Side-chain replacements in a nanobody against HigA

The target was a bacterial HigA family addiction module antidote protein.

Target sequence: MDDPITPGEVLLEEYLKPMGVSQNAMARAIGVAPGVINEIVCDRRSITLVLSIRFGAFFGQSDDFWHGLQVECDFRKLAREKKRLTDSIRPASTLGRIKDTS

Starting nanobody, numbered sequentially rather than by an antibody scheme: EVQLVESGGGLVQAGGSLRLSCVASGIEKLKGALAWYRQPPGNERDWVATIVRDFTSYADSVKGRFTVSRDNAKNTLYLQMNSLEPEDTATYYCWDNGRRIWGQGTLVTVSS

Modelled complex:
């Protein structure tokens, strides 16, 4: 509900619906199993590099367009957790100190 | 009927900059996936850049030099072209993916 935009939302709402292309028609056109497009639309499957290449050929875009979108969306989802993920991680530049006086 | 109109093309020397604009006619809004393509003389139309929502992507040949953007208030799609090279000479087209319509094109000529 308050989640960031997903690649599946972009695929469905900004590409398939305006183009009048069904999810099944896309799956057949790019040679993937039935349901793969639906899983992406429902945010249950990530767009891999292989899928990104197939999507790029289908939409007339670069091979990495959709994978790039997936990565950006993943970063946006993790932005809320970034502090928790990194609080205890020191930059490598700080690892050269020797703790012989603790 | 929605029509797309490009402007901003012209003659520019290598290293120069141009800003292309694309507007939709009437009360229709530009929405969905929008793109720029270009057709060099004697060649096929090549993808240049896409903007969808706030995500942008670029062909390798223009990365770092071109920036696609949109201004929803002005209902306008832009392409800022910097560090232009003679190889960028082409007719540039605006593309509305959902409506599957092209603009008329605007010629960009980059002289050495």
């Amino acid at each position: 509900m308050d989640d960031p935009i997903t690649p599946g939302e972009v695929l469905l709402e900004e590409y398939l619906k305006p183009m009048g292309v069904s999810q099944n028609a896309m799956a057949r056109a790019i040679g993937v199993a039935p349901g793969v497009i639906n899983e992406i639309v429902c945010d249950r499957r990530s767009i891999t590099l292989v899928l990104s290449i197939r999507f790029g050929a289908f939409f007339g875009q670069s091979d990495d367009f959709w994978h790039g979108l997936q990565v950006e969306c993943d970063f946006r989802k993790l932005a809320r957790e970034k502090k928790r993920l990194t609080d205890s991680i020191r930059p490598a530049s700080t690892l050269g100190r020797i703790k012989d006086t603790s | 009927e929605v029509q797309l109109v490009e402007s901003g093309g012209g003659l520019v020397q290598a290293g120069g900059s141009l800003r292309l604009s694309c507007v939709a006619s009437g009360i229709e809004k530009l929405k969905g996936a929008l793109a720029w393509y270009r057709q060099p003389p004697g060649n096929e139309r090549d993808w240049v850049a896409t903007i969808v929502r706030d995500f942008t992507s670029y062909a390798d040949s223009v990365k770092g030099r071109f920036t696609v953007s949109r201004d929803n208030a002005k209902n306008t799609l832009y392409l800022q072209m910097n560090s232009l090279e003679p190889e960028d000479t082409a007719t540039y087209y605006c593309w509305d993916n959902g409506r599957r319509i092209w603009g008329q094109g605007t010629l960009v000529t980059v002289s050495s």

Binding was never measured; all structures and outcomes here were computed predictions.

Step 1. The nanobody received two replacements, alanine 33 to aspartate and arginine 100 to tyrosine. Ala33 had rested against target Tyr15, while Arg100 touched target Met19 and hydrogen-bonded to its backbone. Predicted binding was greatly reduced, leaving the starting design as the running best. No reliable complex emerged. A charge beside Tyr15 may have been costly, but neither replacement was tested alone.

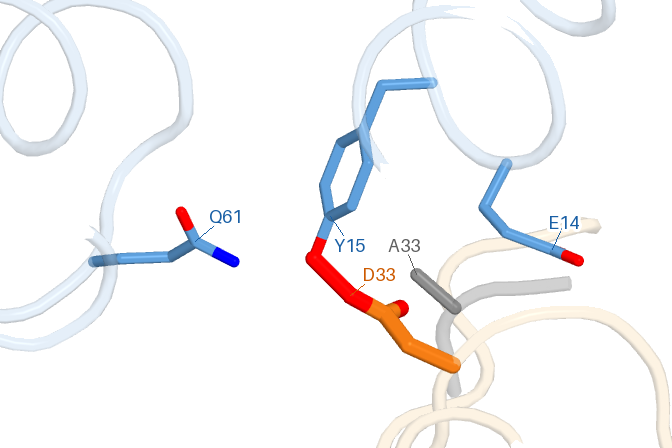
Alanine 33 (gray) to aspartate (orange), with target Glu14, Tyr15 and Gln61 (blue). These views use one predicted model apiece and draw its polar contacts as dashes; some don't hold up in repeat predictions, and the text doesn't count them.

Step 2. Threonine 50 to phenylalanine changed a CDR2 residue lying against target Phe65. The calculation strongly disfavored it. The nanobody could not be placed with confidence, perhaps because the ring lacked room.

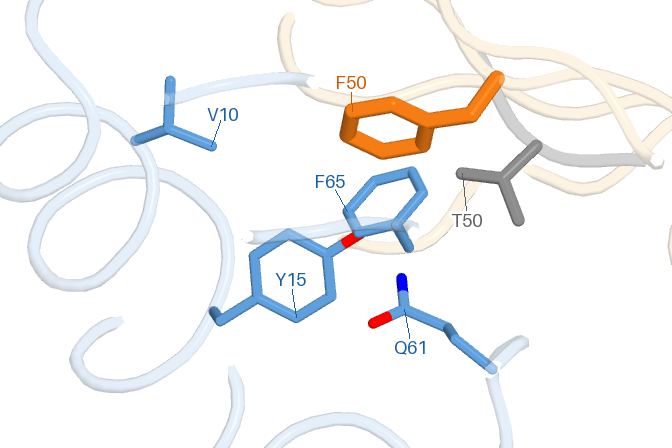
Threonine 50 to phenylalanine, with target Val10, Tyr15, Gln61 and Phe65.

Step 3. Arginine 100 to leucine altered CDR3's contact and backbone hydrogen bond with target Met19. Predicted binding improved, and this became the running best. Leu100 lay against target Pro18 and Met19, a nonpolar patch that probably suited leucine better than a charged side chain. Binder Asn97 gained a hydrogen bond to the backbone of target Glu14, while binder Tyr37 lost one to that of target Gly60.

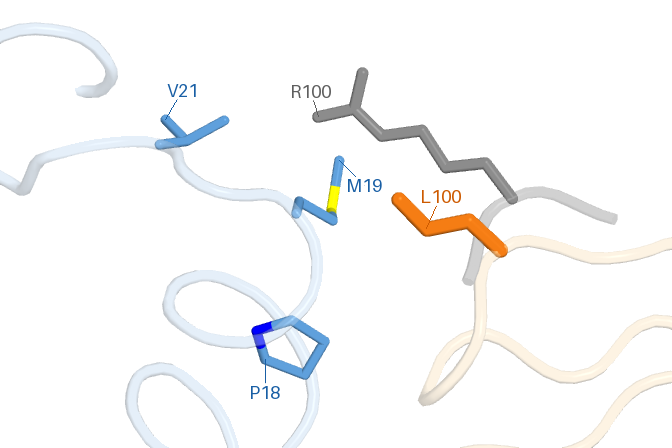
Arginine 100 to leucine, with target Pro18, Met19 and Val21.

Step 4. Next came leucine 100 to phenylalanine, at that contact with target Pro18 and Met19. It was disfavored, so leucine stayed. The ring touched only Met19, and the Asn97 bond disappeared as the Tyr37 bond returned. A branched side chain apparently fitted better than a flat one.

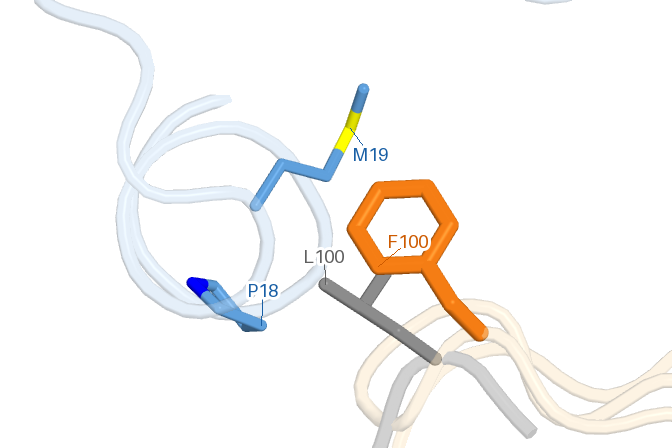
Leucine 100 to phenylalanine, beside target Pro18 and Met19.

Step 5. Asparagine 97 to phenylalanine replaced a residue that touched target Tyr15 and bonded to the Glu14 backbone. Predicted binding was reduced. Phe97 met target Tyr15 and Phe59 but lacked that bond. Hydrogen bonds formed elsewhere, yet binder Phe55 lost target Phe65 and Gly68, and binder Lys63 lost its salt bridge to target Asp64, suggesting a costly shift across the interface.

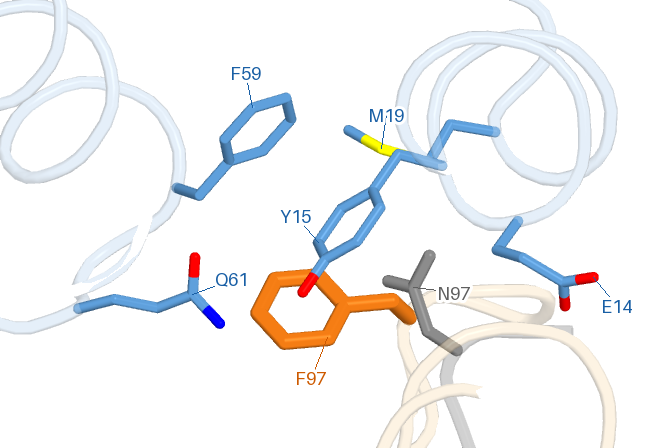
Asparagine 97 to phenylalanine, with target Glu14, Tyr15 and Phe59.

Step 6. Glycine 98 to phenylalanine added a side chain where CDR3 only grazed target Pro18. The result was a large reduction in predicted binding. No dependable arrangement was found; the rigid ring may have been too bulky.

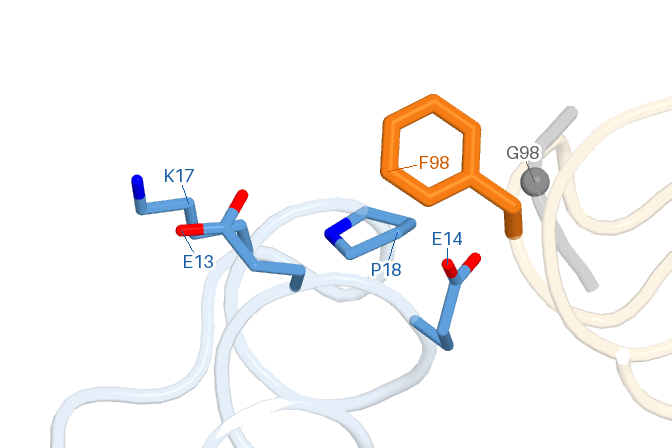
Glycine 98 to phenylalanine, overlaid on the earlier pose, near target Glu14, Lys17 and Pro18.

Step 7. Arginine 53 to histidine changed a residue that contacted target Ile5 and formed salt bridges with Glu9 and Glu14. Predicted binding was essentially unchanged, and arginine was retained. His53 still touched Ile5 and hydrogen-bonded to Glu14, so the salt bridges seemed dispensable given another polar contact.

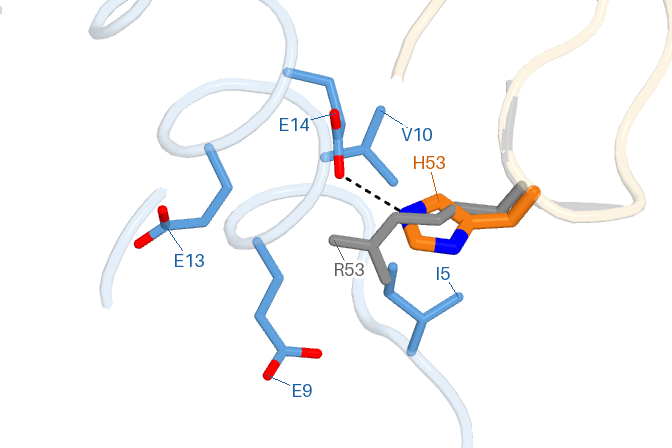
Arginine 53 to histidine, with target Ile5, Glu9 and Glu14.

Step 8. Valine 52 to phenylalanine enlarged a side chain seated against target Val10 and Glu14. This was heavily disfavored. The calculation gave no trustworthy complex, possibly because the space accommodated only a compact residue.

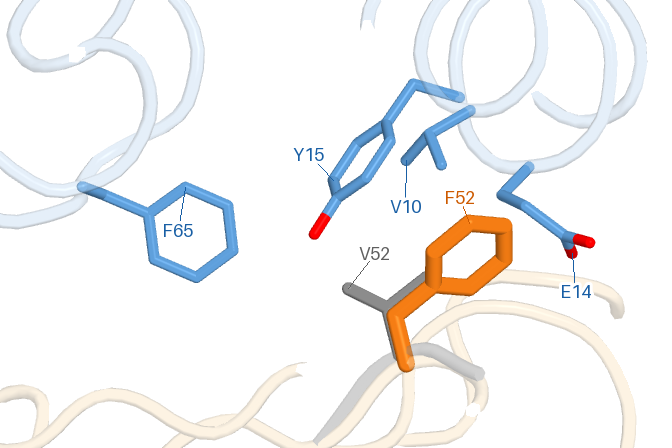
Valine 52 to phenylalanine, overlaid on the earlier pose, near target Val10, Glu14, Tyr15 and Phe65.

Step 9. In CDR1, glycine 32 to aspartate changed a position that just brushed target Glu14. The replacement reduced predicted binding. Asp32 reached target Ile5 but brought its negative charge near Glu14, which lost its contacts with binder Val52 and Arg53. Repulsion was the likely cause.

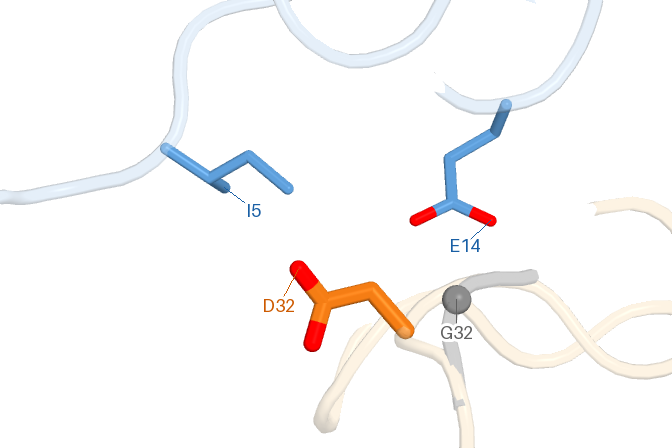
Glycine 32 to aspartate, with the old binder overlaid on the new pose, near target Ile5 and Glu14.

Step 10. Threonine 50 to arginine revisited the contact with target Phe65. Predicted binding was sharply reduced. As with phenylalanine here, no convincing placement emerged, suggesting little tolerance for large side chains, charged or not.

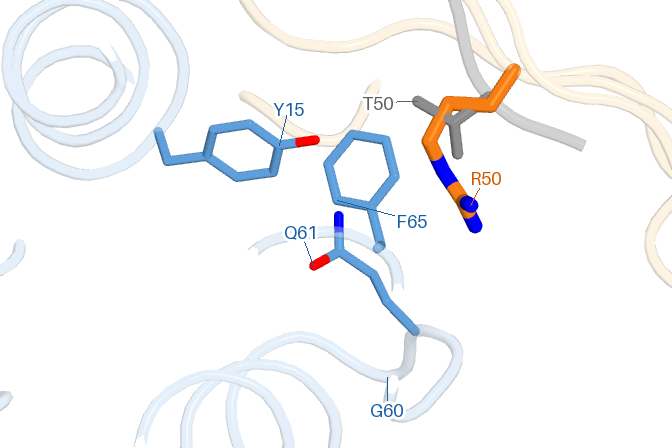
Threonine 50 to arginine, with target Tyr15, Gly60, Gln61 and Phe65.

Step 11. Asparagine 97 to glutamine lengthened the side chain that met target Tyr15 and the Glu14 backbone. It left predicted binding about the same, and asparagine stayed. Gln97 kept Tyr15 but lost the Glu14 hydrogen bond; binder Tyr37 bonded to target Gly60 again, perhaps compensating.

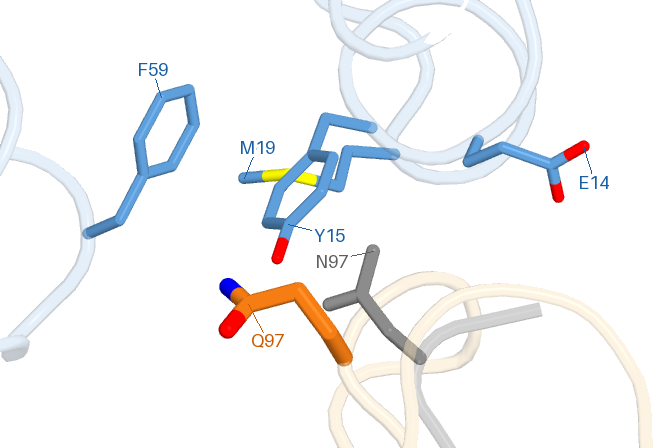
Asparagine 97 to glutamine, with target Glu14, Tyr15 and Met19.

Step 12. Serine 57 to asparagine altered another neighbor of target Phe65. The calculation disfavored it. Asn57 kept that contact and hydrogen-bonded to target Ser62. However, binder Phe55 and Lys63 suffered the same losses as in step 5, which may have outweighed the gains here and elsewhere.

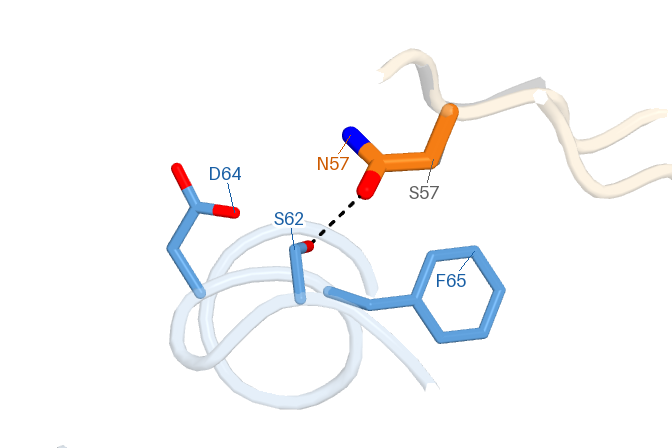
Serine 57 to asparagine, with target Ser62, Asp64 and Phe65.

Step 13. Aspartate 54 to tryptophan came with phenylalanine 55 to tyrosine. Asp54 had formed a salt bridge with target Arg76, and Phe55 had covered target Phe65, Gly68, Leu69 and Glu72. The pair was favored and joined Leu100 in the running best. Trp54 spread over target Glu72, Cys73 and Arg76, while Tyr55 kept the ring's contacts and added hydrogen bonds to the backbones of Phe65 and Leu69. Broader coverage of this helix, the new hydroxyl, or both could have helped.

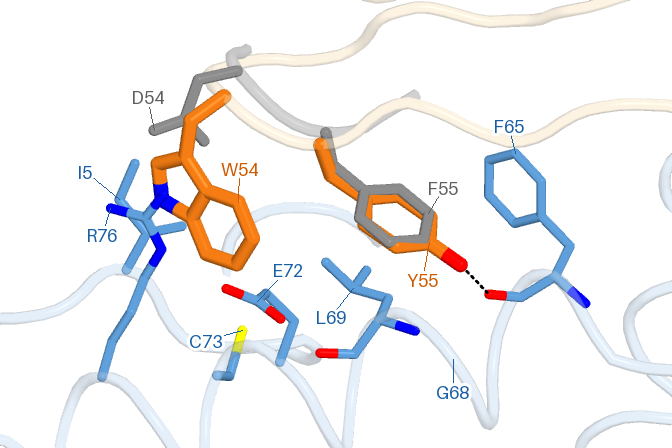
Aspartate 54 to tryptophan and phenylalanine 55 to tyrosine, with target Phe65, Leu69, Glu72, Cys73 and Arg76.

Step 14. Valine 52 to leucine accompanied tryptophan 54 to phenylalanine. The valine had touched target Val10 and Glu14, the tryptophan Glu72, Cys73 and Arg76. Together the replacements greatly reduced predicted binding, with no reliable complex to inspect. Crowding at 52 would agree with step 8, though the two effects could not be separated.

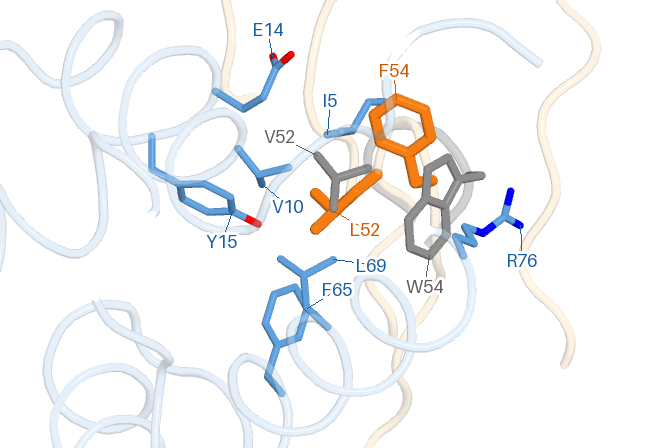
Valine 52 to leucine and tryptophan 54 to phenylalanine, overlaid on the earlier pose, near target Val10, Glu14 and Arg76.

Step 15. Tryptophan 54 to leucine changed just the residue spanning target Glu72, Cys73 and Arg76. Predicted binding was reduced. Leu54 reached only Arg76, and binder Arg53 no longer nestled against target Glu14. The broad indole ring probably covered surface that leucine could not.

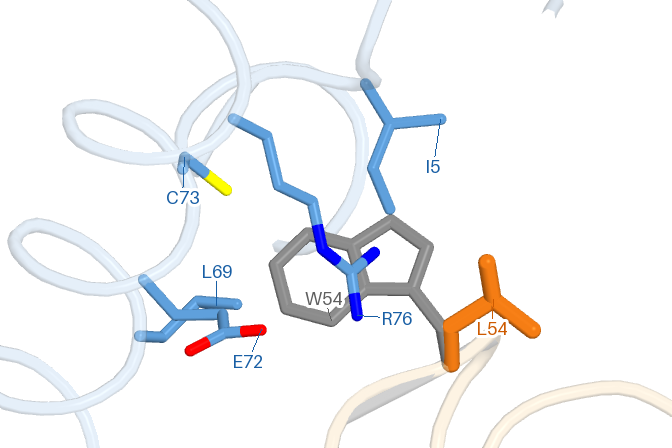
Tryptophan 54 to leucine, with target Glu72, Cys73 and Arg76.

Step 16. Glycine 98 to leucine returned to the glancing contact with target Pro18. The calculation favored it, and Leu98 entered the running best. It settled against Pro18, plausibly adding nonpolar contact in a shape that fitted where phenylalanine had not.

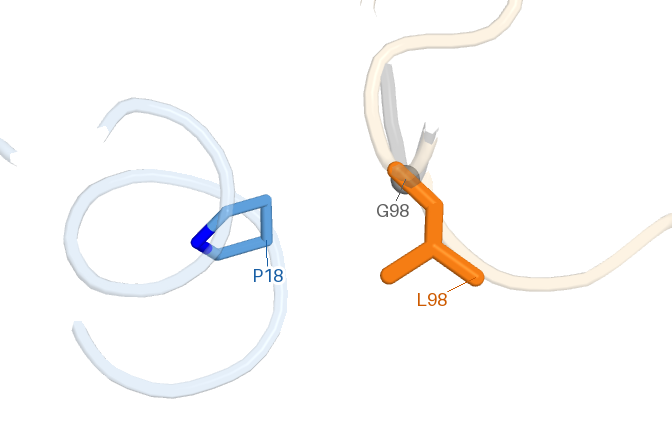
Glycine 98 to leucine, beside target Pro18.

Step 17. Tyrosine 55 to arginine was paired with asparagine 97 to lysine. Tyr55 had bonded to the target backbone at Phe65 and Leu69; Asn97 had done so at Glu14 while touching Tyr15 and Met19. The pair was strongly disfavored, and the nanobody's position became uncertain. Either new charge may have been hard to bury.

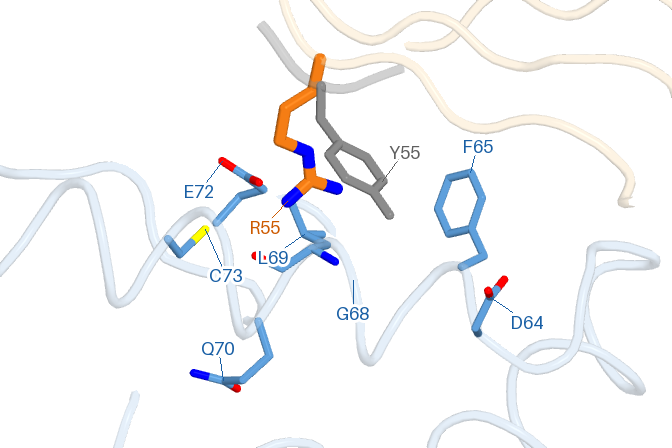
Tyrosine 55 to arginine, overlaid on the earlier pose, near target Phe65, Gly68, Leu69 and Glu72.

Step 18. Tryptophan 54 to leucine and tyrosine 55 to proline replaced both rings lying along the target helix from Phe65 to Arg76. Predicted binding was greatly reduced, and no credible complex appeared. Since Leu54 alone had been milder, proline probably added to the loss by removing tyrosine's contacts or distorting the loop.

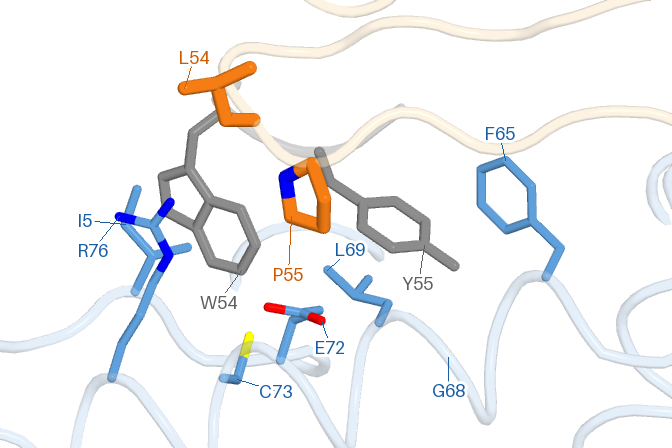
Tryptophan 54 to leucine and tyrosine 55 to proline, overlaid on the earlier pose, near target Phe65, Leu69, Glu72 and Arg76.

The best design overall came from step 16 and carried Trp54, Tyr55, Leu98 and Leu100. Its interface was confidently modelled, and its predicted binding was greatly improved over the start.

Final sequence: EVQLVESGGGLVQAGGSLRLSCVASGIEKLKGALAWYRQPPGNERDWVATIVRWYTSYADSVKGRFTVSRDNAKNTLYLQMNSLEPEDTATYYCWDNLRLIWGQGTLVTVSS

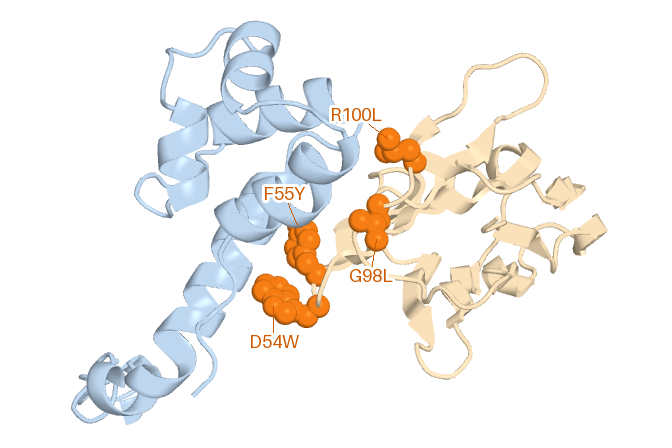
The final complex, with the target pale blue, the nanobody pale orange and the replaced side chains as orange spheres.

The predictions favored large aromatic residues against the target helix running from Phe65 to Arg76: tryptophan at binder position 54 for breadth, together with tyrosine at 55, which reached the backbone. In CDR3 they favored leucines at 98 and 100, which ended up against target Pro18 and Met19 respectively. Near target Glu14, they accepted arginine or histidine at binder position 53, and asparagine or glutamine at 97.

They also favored keeping the binder's small Thr50, Val52 and Ser57 against the target surface formed by Val10, Glu14 and Phe65. By these calculations, the things to avoid were bulk at 50 and 52, phenylalanine at 97, 98 or 100, and a negative charge at 32 facing target Glu14.